Interviewer: The target is a TonB C-terminal domain-containing protein from Chryseobacterium.

Target sequence: MEECLKLKNVNCIDDSGNMYLHAQFPKGISNFRMVLFKIFKLPKNALEGENCIRITVGTNSTIENIEILKYTDENTKKAIQDVFKIKELNTWKSARIYGIPVKEQFEISIFITHK

Starting minibinder: DLELRLFALTSLLDYRDEDGKYYYASIQVFYDGDFSPDDPKSVEYIRNKIRRRLEEYPEISEEVIDRIVSEENIREALKNGGYFERRFRFPAPN

The predicted pose of the binder on its target:
Amino acid sequence: MEECLKLKNVNCIDDSGNMYLHAQFPKGISNFRMVLFKIFKLPKNALEGENCIRITVGTNSTIENIEILKYTDENTKKAIQDVFKIKELNTWKSARIYGIPVKEQFEISIFITHK
Amino acid sequence: DLELRLFALTSLLDYRDEDGKYYYASIQVFYDGDFSPDDPKSVEYIRNKIRRRLEEYPEISEEVIDRIVSEENIREALKNGGYFERRFRFPAPN
């Protein structure tokens, strides 16, 4: 916070309690991970590496946009796009600023590695 | 066999009140456990992820970004369960 206070032309928020609430996946990010890994099927011959996606949680408690920023192969890209359309992963509590629903983006990296 | 690991970076998409005085941004990071404060690759990866997100805000200079994502800050975040958060409120454009 001290570093933020040194910013020119920027108002830093010292306390973000009631002012800003992040979008929430039911039971938190740990549950998001568990649900994702339960329902995602790794495509045959998937390549190792980072798949990075940006999802937008809209004001209506759903994911309204999915943007693939980086992917290891076309089959994995398509599998990721499809899995985020499934209801279990598409239902989020919207972010709020002063109680007003707002959109929030998440960048999520899914790594494929050898065991 | 191949396996999946999750690294999630949470960031606020700006609430832009075109008729208001301010818009808001926040960088909040969560990690999936395989990152270590003692691993330089972990530290550099997290630094770069946060830096790229901060660079989307022209109001934040490169010098300030460097201070926010210092190795000390990233190592401390990794020691505290991988939680890192900074929040901003910018004046709305005219």
């Amino acid at each position: 916070m001290e570093e933020c206070l040194k910013l020119k032309n920027v108002n830093c928020i010292d306390d973000s309690g009631n002012m800003y609430l992040h979008a929430q996946f039911p039971k938190g990010i740990s549950n998001f991970r568990m649900v994702l890994f339960k329902i995602f099927k790794l495509p045959k011959n998937a390549l190792e590496g980072e798949n990075c996606i940006r999802i937008t949680v809209g004001t209506n408690s759903t994911i309204e946009n999915i943007e693939i920023l980086k992917y290891t192969d076309e089959n994995t890209k398509k599998a990721i796009q499809d899995v985020f359309k499934i209801k279990e992963l598409n239902t989020w509590k919207s972010a709020r600023i002063y109680g007003i629903p707002v959109k929030e983006q998440f960048e999520i990296s899914i790594f494929i590695t050898h065991k | 066999d191949l396996e999946l690991r999750l690294f999630a970076l949470t960031s606020l998409l700006d609430y832009r009140d075109e008729d208001g005085k301010y818009y808001y941004a926040s960088i909040q990071v969560f990690y999936d456990g395989d990152f270590s404060p003692d691993d330089p690759k972990s530290v550099e990866y997290i630094r770069n992820k946060i830096r790229r997100r901060l660079e989307e805000y022209p109001e934040i200079s490169e010098e300030v970004i460097d201070r926010i994502v210092s190795e000390e800050n990233i190592r401390e975040a990794l020691k505290n369960g991988g939680y890192f958060e900074r929040r901003f409120r910018f004046p709305a454009p005219n």

All structures and outcomes here come from computer prediction, not from an assay.

The first candidate is Asp32Ser+Ile60Leu. Both are binder loop positions: Asp32 forms a salt bridge with target Arg33, while Ile60 has no steady contact. What's the binding verdict?

Designer: No real change is predicted, so the starting design remains the reference. Ser32 hardly reaches Arg33, and Leu60 rests against target Val10. Either the bridge matters little or the replacements offset each other.

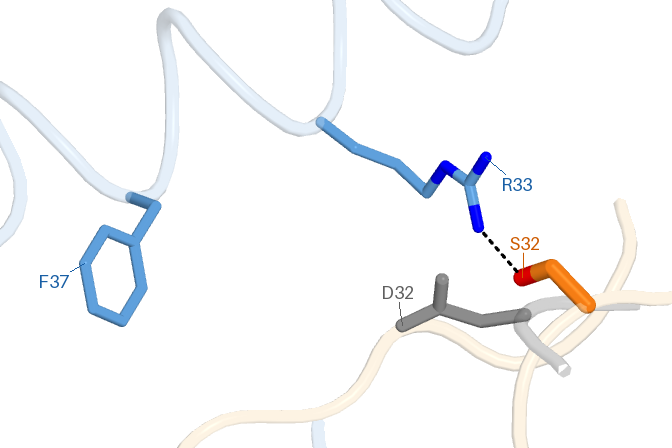
Asp32Ser near target Arg33 and Phe37, with the old side chain gray, the new one orange and target residues blue. These views use one predicted model apiece and draw its polar contacts as dashes; only those that persist from model to model count as bonds in the text.

Interviewer: Glu3, in the binder's first strand, makes a backbone hydrogen bond with target Thr113 and lies against Lys115. Is Glu3Ile likely to strengthen binding?

Designer: No, it's predicted to be neutral. Isoleucine keeps the Lys115 contact without the backbone bond, so the negative charge seems dispensable.

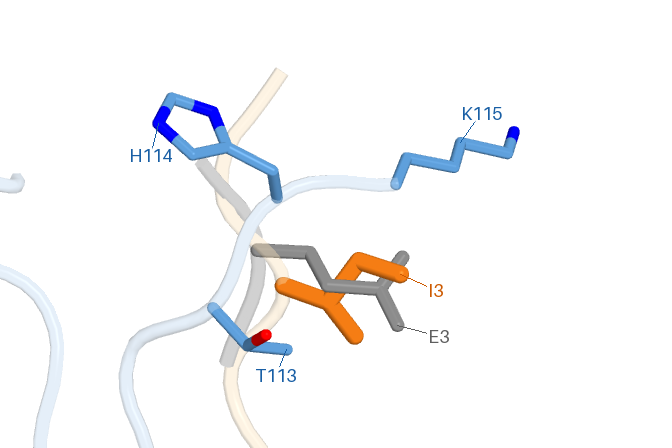
Glu3Ile beside target Thr113, His114 and Lys115.

Interviewer: Arg5, on that strand, pairs its backbone with target Phe111. Does Arg5Lys bind more or less avidly than the reference?

Designer: About equally, in the model. Lysine keeps the charge but only grazes target Ser109, Ile110 and Phe111, while the binder's second helix gains contacts with target Leu7 and Val10.

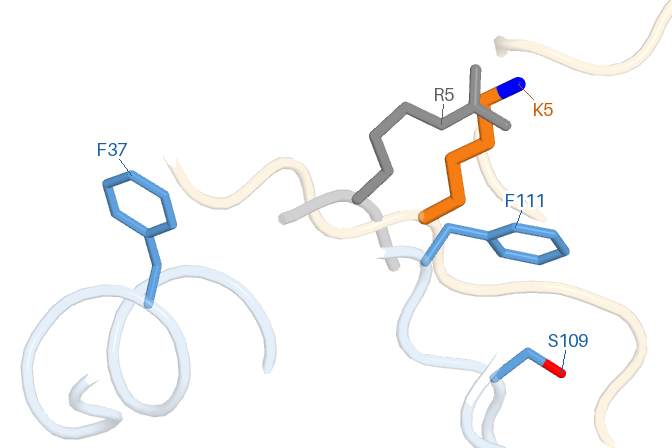
Arg5Lys with target Phe37, Ser109 and Phe111.

Interviewer: And the verdict on Arg5His, at that same position opposite target Phe111?

Designer: Predicted binding is essentially unchanged. Histidine lies against Phe111, suggesting that a long, positive side chain isn't required.

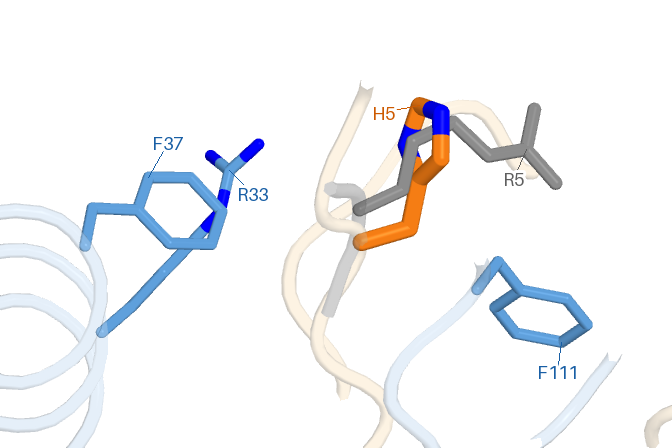
Arg5His with target Arg33, Phe37 and Phe111.

Interviewer: Further along the first strand, Ala8 just brushes target Glu107 and Ile108, and Ser11 brushes Glu104, Gln105 and Phe106. Is Ala8Leu+Ser11Met likely to strengthen binding?

Designer: Yes, the predicted gain is large, and this becomes the reference. Leu8 nestles against target Ile29, Phe106 and Ile108, while Met11 makes little contact. Leucine plausibly fills a hydrophobic space that alanine left open, though neither replacement is assessed alone.

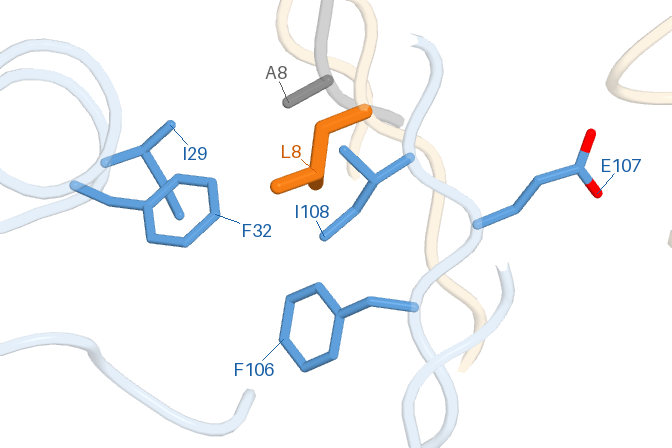
Ala8Leu among target Ile29, Phe32, Phe106, Glu107 and Ile108.

Interviewer: Leu12, also on that strand, touches target Tyr20, His22, Ala95 and Glu104. Is Leu12Phe a more or less avid binder?

Designer: Much less avid, by prediction, so Leu12 stays. The ring keeps those neighbors and adds target Val102, but binder Arg87 loses its hydrogen bond to the Tyr20 backbone. Phenylalanine may be too bulky or rigid here.

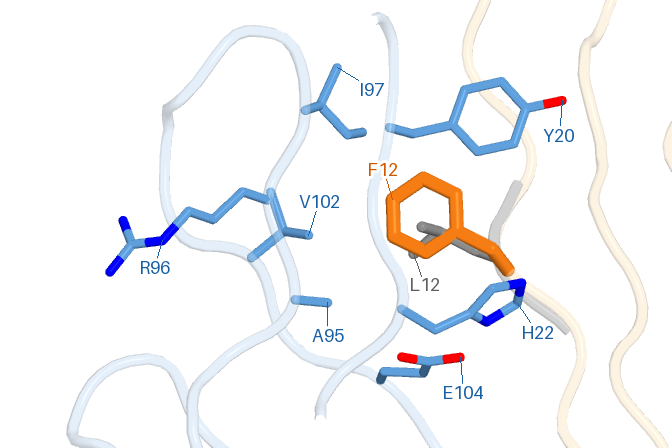
Leu12Phe surrounded by target Tyr20, His22, Ala95, Val102 and Glu104.

Interviewer: Binder Asp32 still bridges to target Arg33, and Lys49, in the first helix, forms salt bridges with target Glu50 and Glu107. What's the verdict on Asp32Ser+Lys49Val?

Designer: Much weaker predicted binding, and it's dropped. The model cannot place this binder reliably, so its contacts are unknown. Since Asp32Ser was tolerated in an earlier pair, I suspect Lys49Val, which removes a positive charge between two acids, but that isn't established.

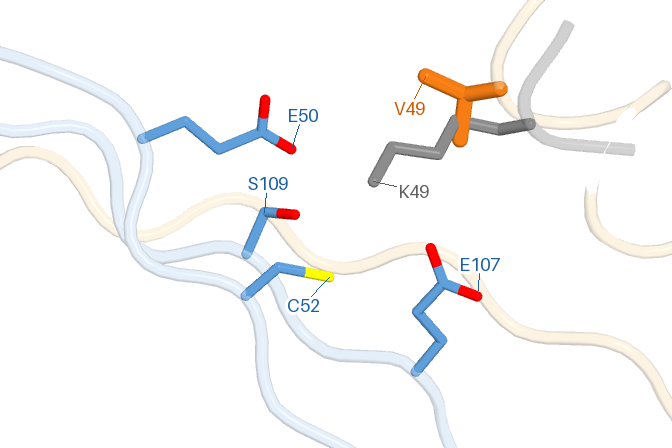
Lys49Val with target Glu50, Cys52, Glu107 and Ser109.

Interviewer: Pro91, in the binder's third strand, has only slight contact with target Asn9. Is Pro91Leu likely to help?

Designer: No, it's predicted to weaken binding greatly. Leucine, whose backbone NH proline lacks, gains a backbone hydrogen bond with Asn9. However, the binder shifts, and its Leu2 leaves target Leu42 and His114 for Phe37 and Phe40. Proline may help maintain the better placement.

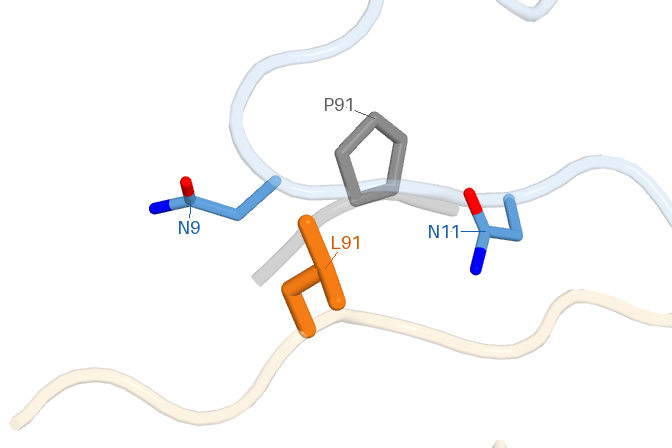
Pro91Leu near target Asn9 and Asn11.

Interviewer: Glu85, on the same strand, only skims target His22. How does Glu85Lys compare with the reference?

Designer: It's expected to bind far less avidly. Lys85 finds no steady partner, and two links disappear: binder Lys49 to target Glu107, and binder Arg87 to the target Tyr20 backbone. The charge reversal may act indirectly, since the local contacts don't explain so large a drop.

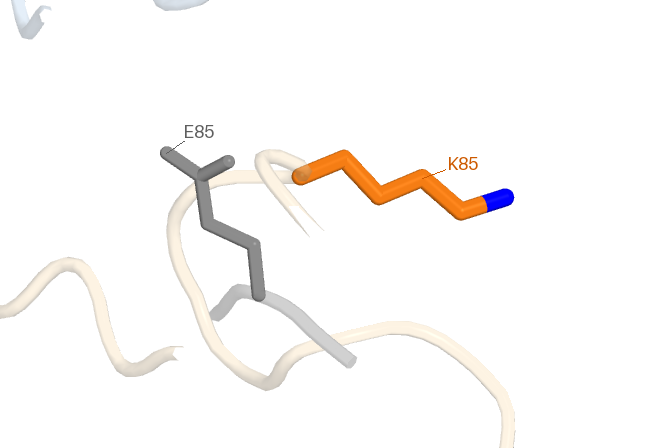
Glu85Lys, with no target residue near enough to be drawn.

Interviewer: Thr10, in the first strand, touches target His22, Glu104 and Phe106, and hydrogen bonds to Glu104 and the Gln105 backbone. The verdict on Thr10Ser?

Designer: Stronger predicted binding, making this the new reference. Serine keeps the Glu104 bond and Phe106 contact but gives up His22 and Gln105. Meanwhile, binder Leu6 reaches target Phe37, and binder Leu8 reaches Phe32. Losing the methyl group may let the strand settle more snugly.

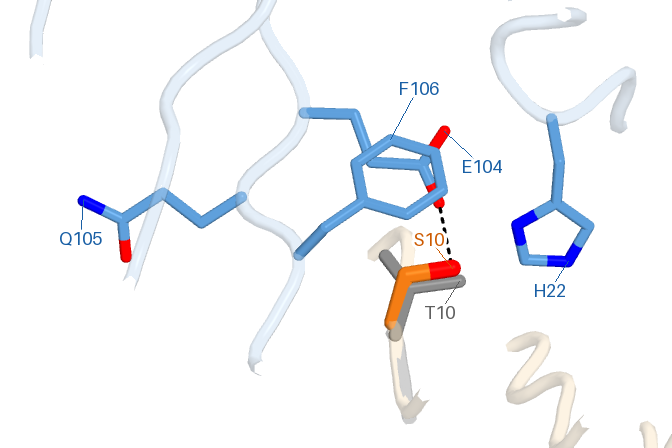
Thr10Ser beside target His22, Glu104, Gln105 and Phe106.

Interviewer: Binder Arg5 now both pairs with target Phe111 and leans on it. Is Arg5Tyr likely to strengthen binding?

Designer: No, it's computed to be neutral, so arginine stays. Tyrosine keeps both interactions and adds target Thr113. With lysine and histidine also tolerated, side-chain identity seems to matter little here.

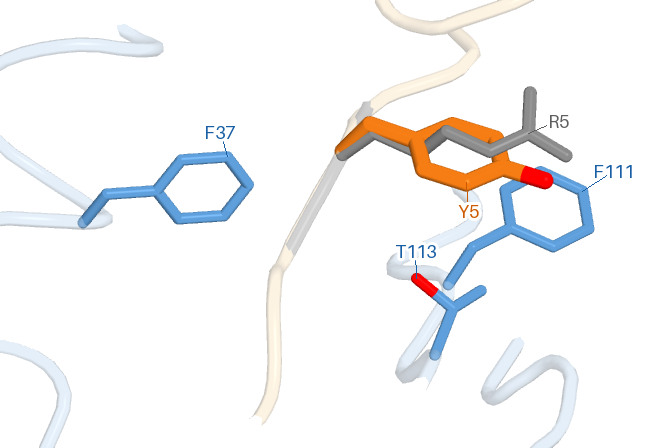
Arg5Tyr with target Phe37, Phe111 and Thr113.

Interviewer: Its neighbor Leu6 sits against Phe32, Arg33 and Phe37 on a target helix. Does Leu6Phe bind more or less avidly?

Designer: Less avidly, the model says. The ring additionally reaches target Leu36 and Ile108, but binder Leu8 loses target Phe32, and binder Tyr83 loses Ile29. The extra bulk probably displaces neighbors that already fit.

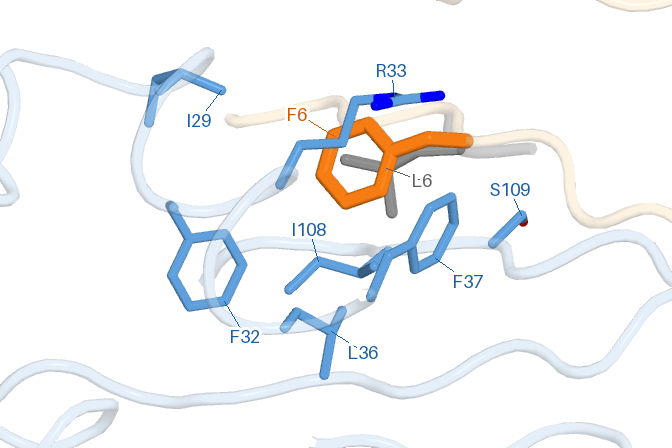
Leu6Phe among target Phe32, Arg33, Leu36, Phe37 and Ile108.

Interviewer: Phe30, in the binder's second strand, touches target Ile29, Ser30 and Arg33. Arg67, in its second helix, touches target Asn9 and Val10. What's the verdict on Phe30Tyr+Arg67Glu?

Designer: No real predicted change, so neither is kept. Tyr30 has the same partners, while Glu67 hydrogen bonds to the backbone of target Lys8, Asn9 and Val10. Bonds to this loop may merely replace bonds to water.

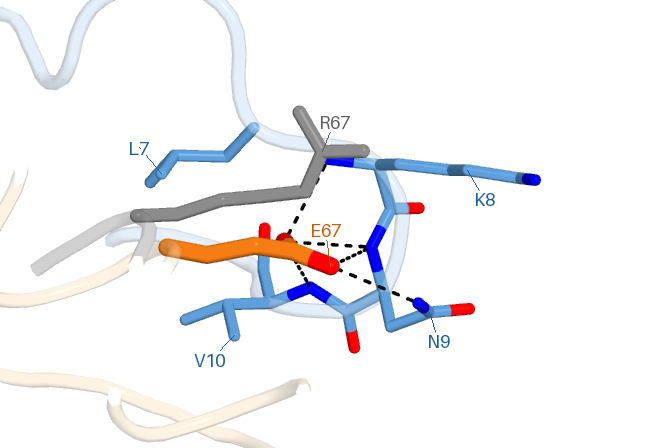
Arg67Glu beside target Leu7, Lys8, Asn9 and Val10.

Interviewer: Gln28, in the second strand, rests on target His22. Is Gln28Arg likely to strengthen binding?

Designer: No, the prediction is weaker binding. Arginine adds a salt bridge with target Glu104, a hydrogen bond to the Ala23 backbone and contacts with Ile29 and Phe106. Yet binder Tyr83 loses Ile29, and binder Arg87 loses its bond to target Tyr20. Accommodating arginine may cost more than it brings.

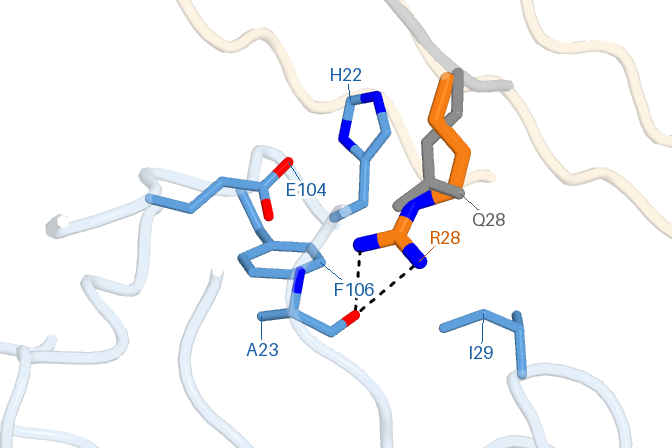
Gln28Arg among target His22, Ala23, Ile29, Glu104 and Phe106.

Interviewer: What about Gln28Leu, at the same spot against target His22: more or less avid?

Designer: Less avid in the model, so glutamine stays. Leucine keeps the His22 contact, but binder Tyr83 again loses target Ile29. Both replacements seem to disturb nearby packing, suggesting that glutamine's shape and neutral polarity suit this site.

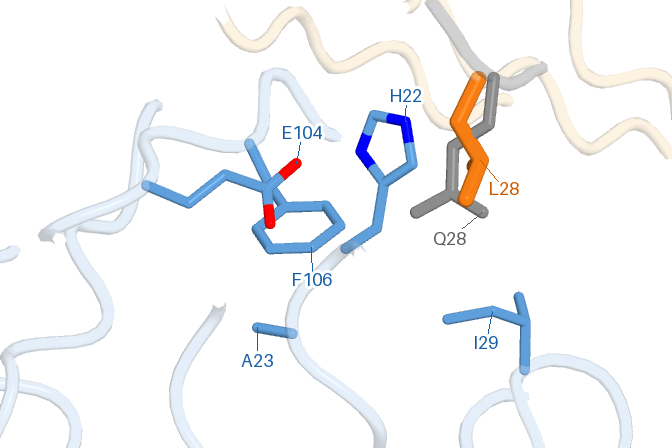
Gln28Leu among target His22, Ala23, Ile29, Glu104 and Phe106.

Interviewer: Asp1, at the binder's tip, lies against target Lys115 and makes backbone hydrogen bonds to it and His114. The verdict on Asp1Gly?

Designer: Predicted binding is about the same, and the reference stands. Glycine retains only the backbone bond with Lys115, so the side chain apparently contributes little.

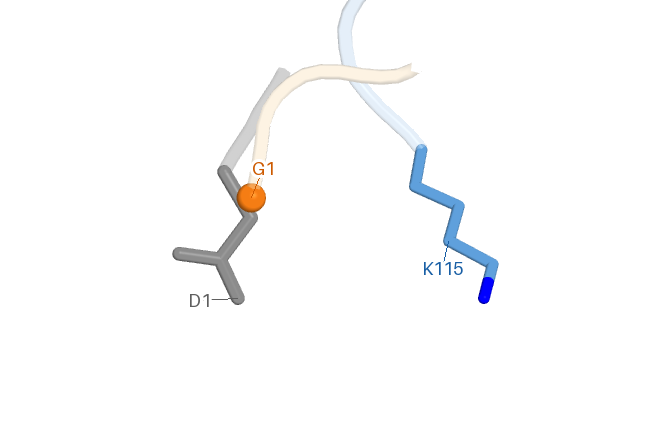
Asp1Gly beside target Lys115.

Interviewer: In the first strand, Phe7 pairs its backbone with target Ser109, and Leu12 touches target His22, Ala95 and Glu104. Is Phe7Arg+Leu12Ala likely to strengthen binding?

Designer: No, a large loss is predicted. Both new residues make only glancing contact, the Ser109 pairing disappears, and binder Leu4 loses target Leu42 and Ile112. The strand seems less well seated, but either replacement could be responsible.

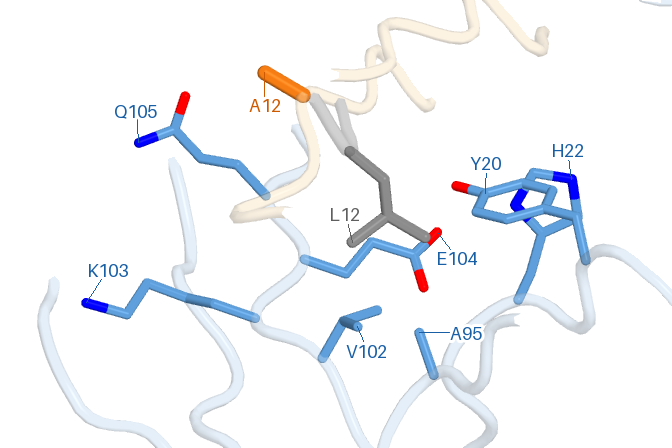
Leu12Ala with target Tyr20, His22, Ala95 and Glu104.

Interviewer: Which design comes out best overall?

Designer: The one carrying Ala8Leu+Thr10Ser+Ser11Met. Its interface is confidently modelled, and its predicted binding is far stronger than the starting design's.

Final sequence: DLELRLFLLSMLLDYRDEDGKYYYASIQVFYDGDFSPDDPKSVEYIRNKIRRRLEEYPEISEEVIDRIVSEENIREALKNGGYFERRFRFPAPN

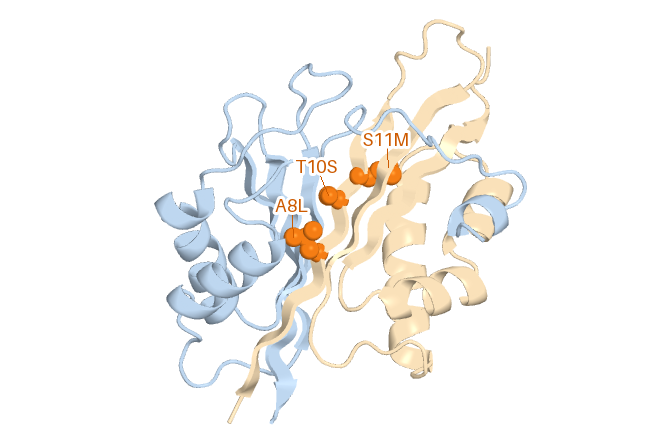
The final complex, with the target pale blue, the binder pale orange and side chains that differ from the start as orange spheres.

Interviewer: So what does this target want from a binder?

Designer: The predictions favor a strand whose backbone pairs, through binder positions 3, 5, 7 and 9, with target Thr113, Phe111, Ser109 and Glu107. Binder leucines at 2, 4, 6 and 8 cover the adjoining hydrophobic surface, including target Phe32, Phe37, Leu42 and Phe106, although Leu8's benefit is seen only together with Met11. Position 10 favors a small hydroxyl side chain facing target Glu104, and position 12 suits leucine.

Around that strand, the predictions favor keeping binder Gln28, Glu85 and Pro91, and probably Lys49 beside the target's acids. Positions 1, 3 and 5 tolerate the alternatives tried. Avoid phenylalanine at 6 or 12, arginine or leucine at 28 and charge reversal at 85, and be wary of new contacts that come at the expense of the existing fit.